# Tuning a nanobody against DsrE

The target was the bacterial sulfur reduction protein DsrE, or possibly one domain of it.

Target sequence: MEIDKELERKIQSSPLFATESDKSSDITLLISSQSIGSGDEMLGKRLMYSFLYSLTEMPPRIKSIILLNEGVKLAFMGAKTIEPLSVLLDAHVAVFVCEESIHHYGASLKLTVGRAVNMYTITNMIITAQRVITV

Starting nanobody (VHH): QVQLQESGGGLVQAGGSLRLSCAASGTTGSINVSGWYRQAPGKEREFVAAIAISGDTDYADSVKGRFTISRDNAKNTVYLQMNSLKPEDTAVYYCAVVVRDAETGYNRIYWGQGTQVTVSS

The site on DsrE combined two loops, Met77 to Ala79 and Ser108 to Gly114, with a helical stretch carrying Lys80, Ile82, Leu89 and Asp90. Neighbouring strands contributed Ala94, Val95, Phe96 and Arg115. Numbering runs sequentially along each chain, with no antibody scheme applied.

The starting nanobody gathered Val33, Tyr37, Phe47 and Ala50 around the target's Met77 and laid CDR3 along the target's Thr112 to Arg115. Its Glu44, Asp58 and Arg108 formed salt bridges with the target's Lys80, Lys110 and Asp90, respectively.

All structures and binding effects were evaluated by computer, and none was measured. Each design made swaps in the template, meaning the best nanobody up to that point.

## Asp58Gly + Tyr106Arg

Asp58Gly + Tyr106Arg produced far looser predicted binding than the starting template. In CDR2, Asp58 had paired with the target's Lys110, while in CDR3, Tyr106 had rested against the target's Leu89, Ala94, Val95, Gly114 and Arg115. The variant could not be placed reliably. Losing the salt bridge or bringing a positive charge beside the target's Arg115 could each have contributed.

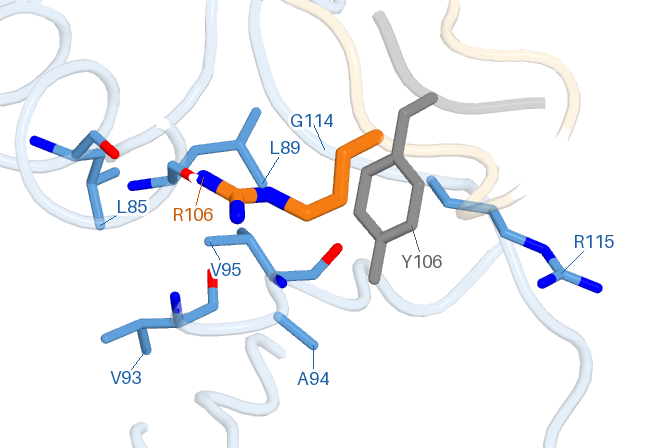
Tyr106Arg overlaid on the template's pose near the target's Leu89, Val95 and Arg115, with the old side chain gray, the new one orange and target residues blue. Only one of the repeated predictions is pictured each time, with dashes for its possible hydrogen bonds; a bond that most other predictions lack is treated as absent in the text.

## Asp58Glu + Tyr106Asp

Predicted affinity went sharply down with Asp58Glu + Tyr106Asp, and again no dependable pose emerged. Glutamate preserved the charge at binder position 58, whereas aspartate put a small, charged group on a largely nonpolar patch. The missing ring was the likelier cause, although the swaps were not separated.

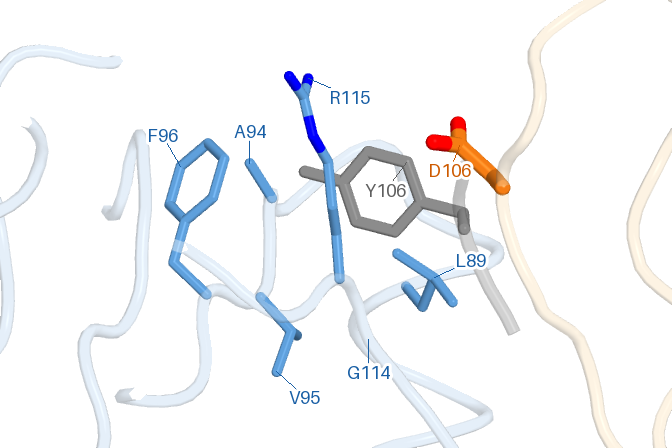
Tyr106Asp overlaid on the template's pose near the target's Leu89, Phe96 and Arg115.

## Val33Gln

According to the prediction, the Val33Gln variant bound better than the template. In CDR1, valine had touched only the target's Met77. Glutamine kept that contact, reached the target's Lys110, and hydrogen-bonded to the backbone of both Lys110 and Leu111. A longer side chain ending in an amide seemed well suited to this loop's exposed backbone. This design became the template.

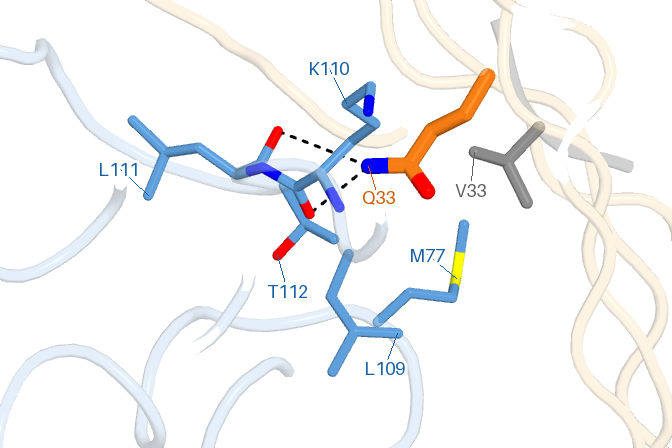
Val33Gln beside the target's Met77, Lys110 and Leu111.

## Tyr106Thr

Tyr106Thr left the nanobody a much weaker binder in the model. The template's tyrosine lay against the target's Leu89, Gly114 and Arg115, but with threonine there was no convincing placement. This single swap isolated the importance of the position. Threonine retained a hydroxyl but probably lacked the reach and surface to cover the patch.

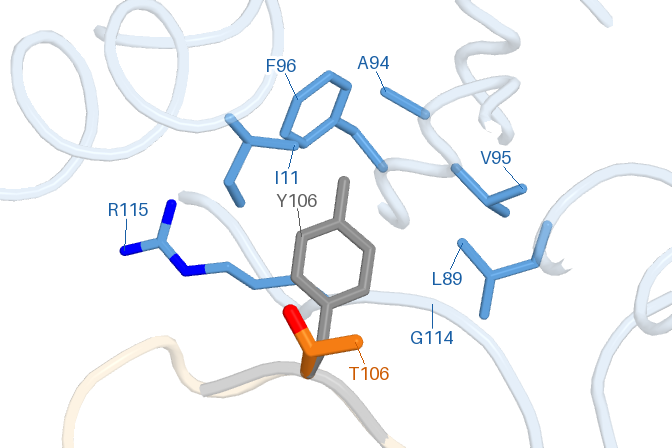
Tyr106Thr overlaid on the template's pose near the target's Leu89, Gly114 and Arg115.

## Asp56Tyr + Tyr106Gln

Compared with the template, Asp56Tyr + Tyr106Gln gave looser computed binding. In CDR2, position 56 shifted its contact from the target's Ser108 to Leu109. Gln106 still met the target's Leu89 and Gly114, and it touched Val95 and bonded to its backbone, but it lost Arg115.

Elsewhere, the binder's Tyr37 came off the target's Met77, and its Ile109 lost a backbone bond to the target's Thr112. The new hydrogen bond apparently could not offset the combined losses.

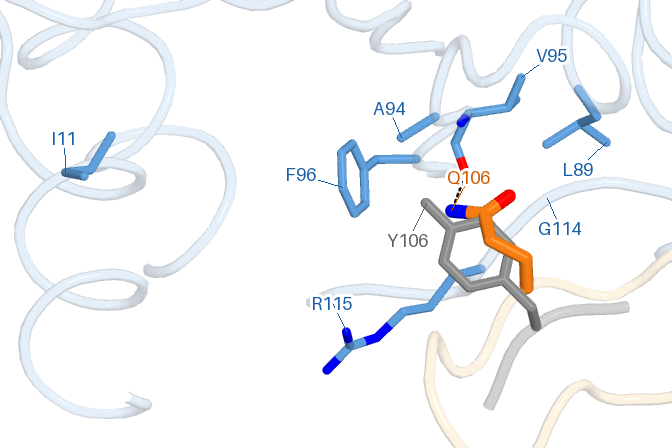
Tyr106Gln among the target's Leu89, Val95, Gly114 and Arg115.

## Ser54Glu + Gly105Leu

Predicted affinity went up with Ser54Glu + Gly105Leu. In CDR2, Ser54 had made no lasting contact, whereas Glu54 lay against the target's Leu109. In CDR3, Gly105 had only grazed the target's Gly114 and Arg115, whereas Leu105 settled against Arg115, whose long aliphatic stem can support nonpolar packing. Either added contact might have explained the gain, and both swaps entered the template.

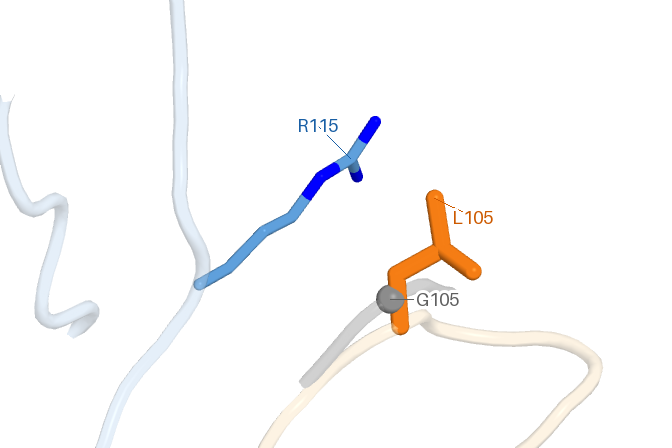
Gly105Leu beside the target's Arg115.

## Ile109Thr

The Ile109Thr variant was predicted to bind far worse than the template. This CDR3 isoleucine had nestled against the target's Met77, Ile82 and Thr112. Threonine made a hydrogen bond to the Thr112 backbone but gave up all that packing. Both side chains branch at the beta carbon, so the result suggested that hydrophobic bulk mattered more here than branching.

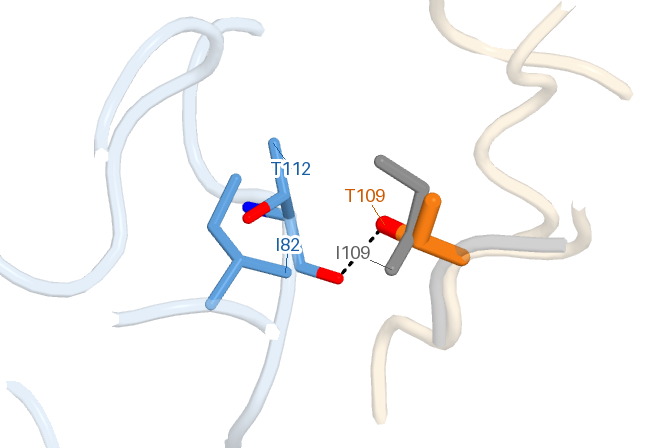
Ile109Thr near the target's Ile82 and Thr112, with the earlier binder overlaid on the new pose.

## Arg100Gln

Arg100Gln left the nanobody about as good a binder by prediction. Neither residue at this CDR3 position held a consistent contact with the target, which probably explained why the charge was dispensable. A backbone hydrogen bond appeared between the binder's Thr104 and the target's Arg115 without a clear benefit. The template was unchanged.

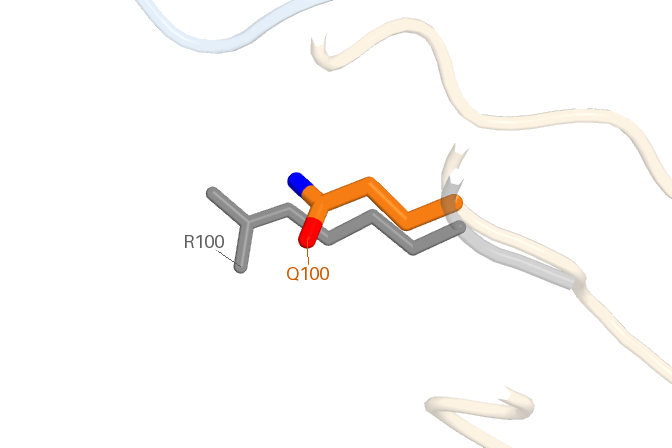
Arg100Gln, with no target residue near enough to be drawn.

## Tyr106Phe

Tyr106Phe produced roughly equivalent modelled binding. Phenylalanine kept the contacts with the target's Leu89, Gly114 and Arg115 and added Ala94, Val95 and Phe96. The binder's Thr104 again bonded to the target's Arg115. The ring thus seemed sufficient without its hydroxyl, but the broader contact brought no evident gain, and the template kept tyrosine.

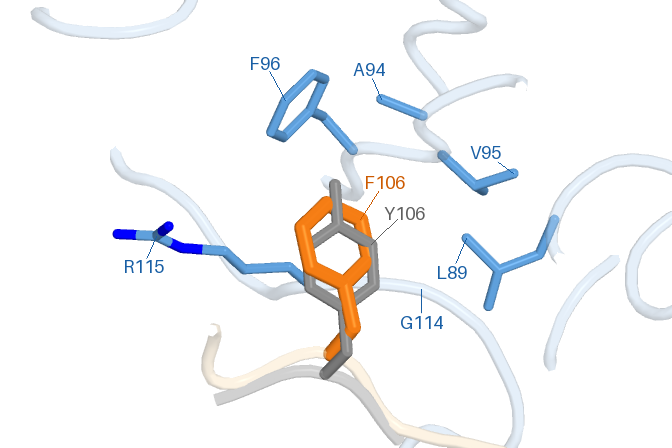
Tyr106Phe among the target's Leu89, Ala94, Val95, Phe96 and Arg115.

## Tyr106Leu + Asn107Asp + Arg108Val

Computed affinity fell steeply with Tyr106Leu + Asn107Asp + Arg108Val, and the pose became uncertain. Besides removing the ring, these swaps altered two well-connected CDR3 residues. Asn107 had touched the target's Thr112 and Val113 and bonded to the Gly114 backbone through both main chain and side chain. Arg108 had met the target's Leu89, paired with Asp90 and shared a backbone bond with Thr112.

Aspartate lacks asparagine's side-chain donor, and valine cannot form a salt bridge, so there were several plausible causes.

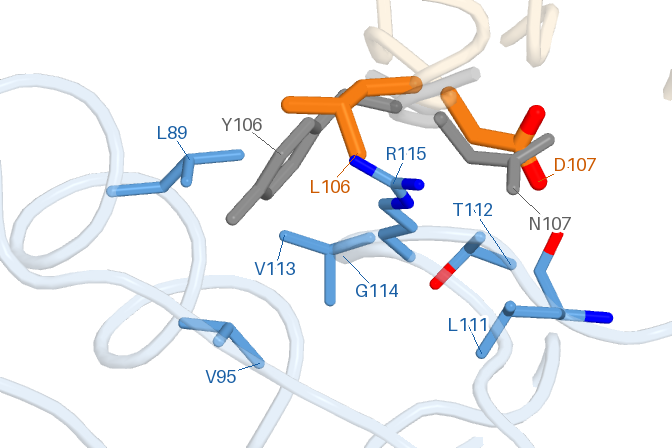
Tyr106Leu + Asn107Asp overlaid on the template's pose near the target's Leu89, Val113 and Gly114.

## Asp58Arg

According to the prediction, the Asp58Arg variant bound much like the template. The salt bridge from position 58 to the target's Lys110 vanished, but arginine bonded to the target's Met77 backbone and leaned on Leu109. Meanwhile, the binder's Glu54 took over the pairing with Lys110. That rearrangement may have absorbed the charge reversal. The swap was not carried forward.

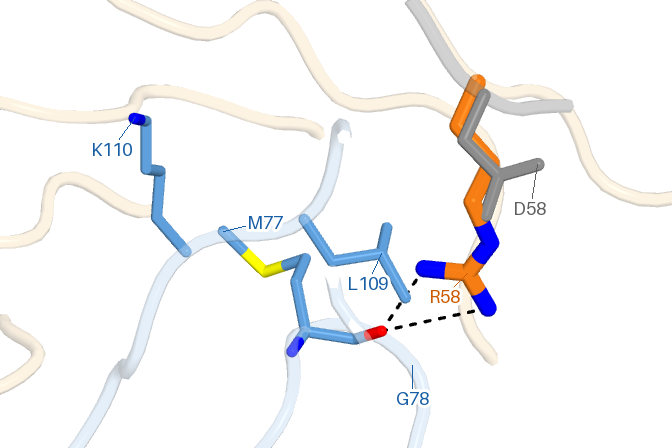
Asp58Arg near the target's Met77, Leu109 and Lys110.

## Asn107Pro

Asn107Pro made the nanobody a far weaker predicted binder, with no trustworthy pose. Asparagine had been doubly hydrogen-bonded to the target's Gly114. Proline has neither a backbone NH nor a polar side chain, and its ring restricts the main chain. It probably disrupted both the bonding and the shape of CDR3 along this stretch.

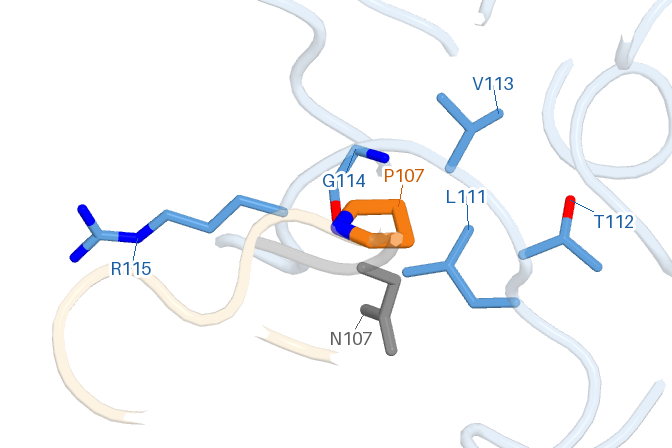
Asn107Pro overlaid on the template's pose beside the target's Thr112, Val113 and Gly114.

## Asn32Thr + Ala52Thr + Tyr106Phe

Asn32Thr + Ala52Thr + Tyr106Phe produced tighter predicted binding than the template. In CDR1, position 32 lost a glancing contact with the target's Leu109. In CDR2, Thr52 brushed the target's Ser108 as well as Leu109, which alanine had already grazed. Phe106 added the target's Ala94 and Phe96 to tyrosine's contacts, and the bond from the binder's Thr104 to the target's Arg115 appeared.

Tyr106Phe alone had been neutral, so the threonines presumably contributed, by themselves or together with it, although their sparse contacts did not show how. All three swaps joined the template.

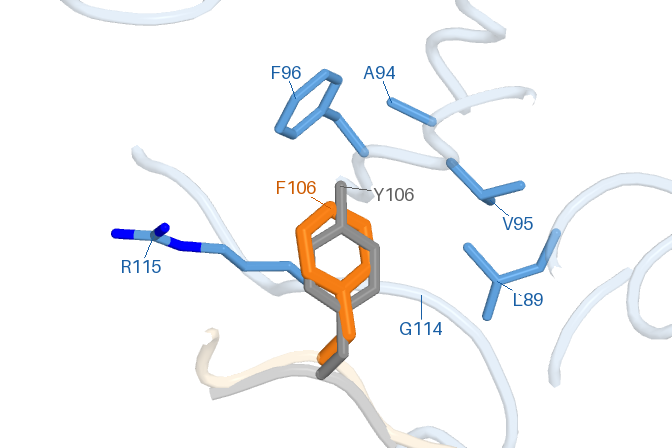
Tyr106Phe against the target's Leu89, Ala94, Phe96 and Arg115.

## Ala50Ile + Asp58Leu + Asn107Met

Modelled affinity dropped sharply with Ala50Ile + Asp58Leu + Asn107Met. Ile50 touched the target's Met77, as alanine had. Leu58 reached the target's Met77 and Leu109, whereas Asp58 had no stable partner in this template. Met107 added the target's Leu111 and kept Val113 and the main-chain bond to Gly114, but lost the side-chain bond.

The binder's Gln33 and Ile109 both came away from the target's Met77, and Ile109 lost its backbone bond to Thr112. The extra bulk may have displaced contacts that were worth more than those it added.

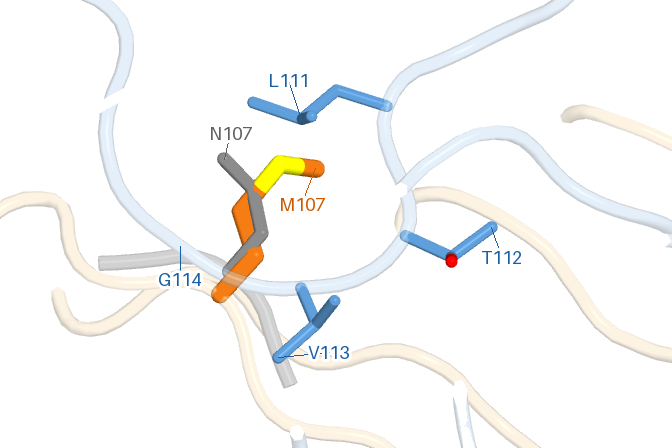
Asn107Met beside the target's Leu111, Val113 and Gly114.

## Glu54Ser + Leu105Glu + Phe106Arg

The Glu54Ser + Leu105Glu + Phe106Arg variant was computed to bind far worse than the template and had no reliable placement. Glu54 no longer held a regular contact in this template, so suspicion fell mainly on CDR3. There, two charged residues replaced the leucine against the target's Arg115 and the ring spanning its Leu89, Ala94 and Phe96. Any attraction between the binder's Glu105 and the target's Arg115 was apparently insufficient.

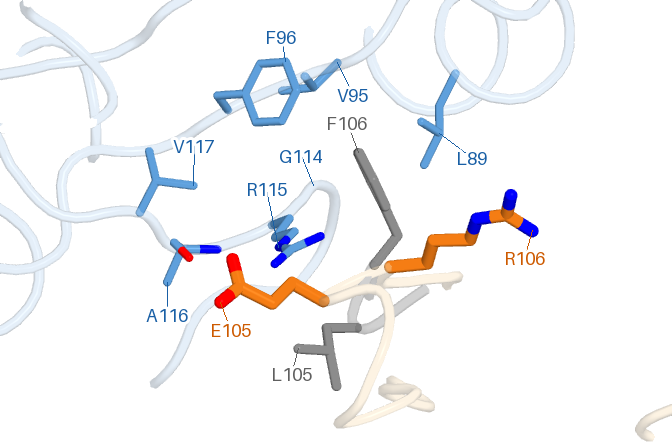
Phe106Arg + Leu105Glu overlaid on the template's pose near the target's Leu89, Phe96 and Arg115.

## Thr104Ala + Phe106Tyr

Thr104Ala + Phe106Tyr left the nanobody a weaker binder in the prediction. Ala104 only skimmed the target's Arg115, without the earlier backbone bond, and the binder's Leu105 lost its packing there too. Tyr106 gave up the target's Ala94 and Phe96, while the binder's Ile109 gained contact with Thr112. Since the two rings had performed alike before, a loosening around Arg115 was a plausible cause, but neither swap was isolated in this template.

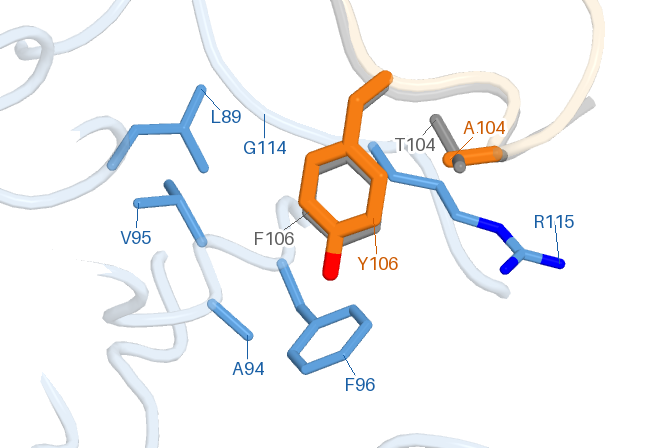
Phe106Tyr + Thr104Ala near the target's Leu89, Phe96 and Arg115.

## Gln33Tyr + Leu105Ser + Asn107Lys

Gln33Tyr + Leu105Ser + Asn107Lys gave much looser predicted binding, and no clear pose was found. The swaps removed the amide that bonded to the target's Lys110 backbone, the leucine that covered its Arg115, and the amide that bonded to its Gly114. With three contact points altered together, no single one could be blamed.

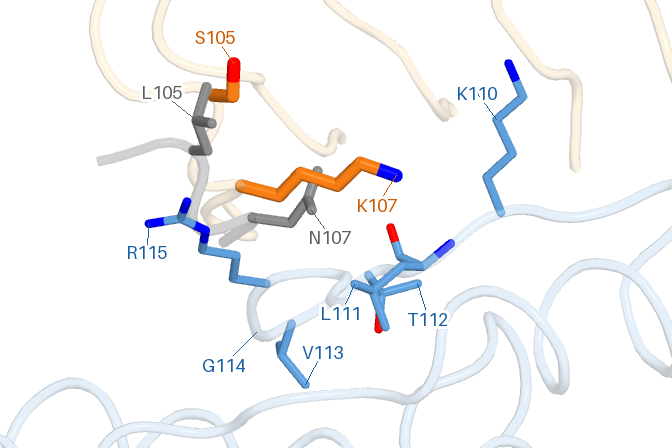
Asn107Lys + Leu105Ser overlaid on the template's pose near the target's Val113, Gly114 and Arg115.

## The resulting nanobody

The best design carried Asn32Thr + Val33Gln + Ala52Thr + Ser54Glu + Gly105Leu + Tyr106Phe. It was predicted to bind far better than the starting nanobody, with a confidently modelled interface.

Final sequence: QVQLQESGGGLVQAGGSLRLSCAASGTTGSITQSGWYRQAPGKEREFVAAITIEGDTDYADSVKGRFTISRDNAKNTVYLQMNSLKPEDTAVYYCAVVVRDAETLFNRIYWGQGTQVTVSS

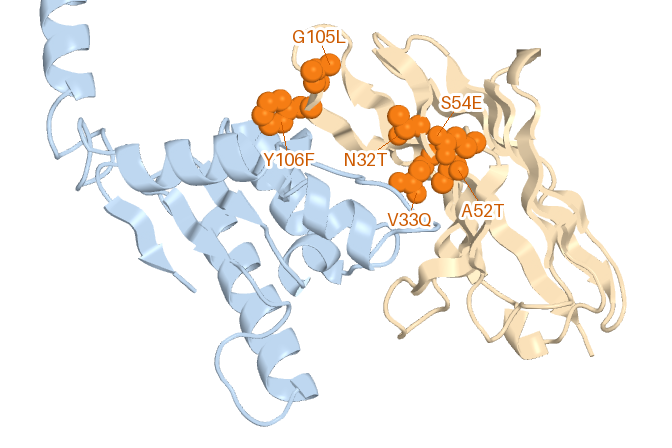
The whole final complex, with the target pale blue, the binder pale orange and the side chains that differ from the start as orange spheres.

## What DsrE wanted from a binder

The predictions favored a CDR3 that combined nonpolar packing with backbone hydrogen bonds. Binder position 106 did best with an aromatic ring, phenylalanine or tyrosine, over the target's Leu89, Gly114 and Arg115. Position 109 favored hydrophobic isoleucine against the target's Met77 and Ile82. Between them, Asn107 bonded to the target's Gly114 and Arg108 paired with its Asp90. The binder's Thr104 and Leu105 engaged the target's Arg115, although the evidence for these two and for Arg108 came only from combined swaps.

Outside CDR3, the predictions favored glutamine at position 33, where an amide could reach the target's Lys110 backbone. The binder's Tyr37, Phe47 and Ala50 stayed around the target's Met77, and Glu44 kept its salt bridge to the target's Lys80. Positions 58 and 100 each tolerated a change of charge.

The choices to avoid, on these predictions, were small, polar or charged replacements for the ring at 106, proline at 107 and threonine at 109. Every design that replaced Asn107 fared much worse, and added bulk around the target's Met77 was also suspect.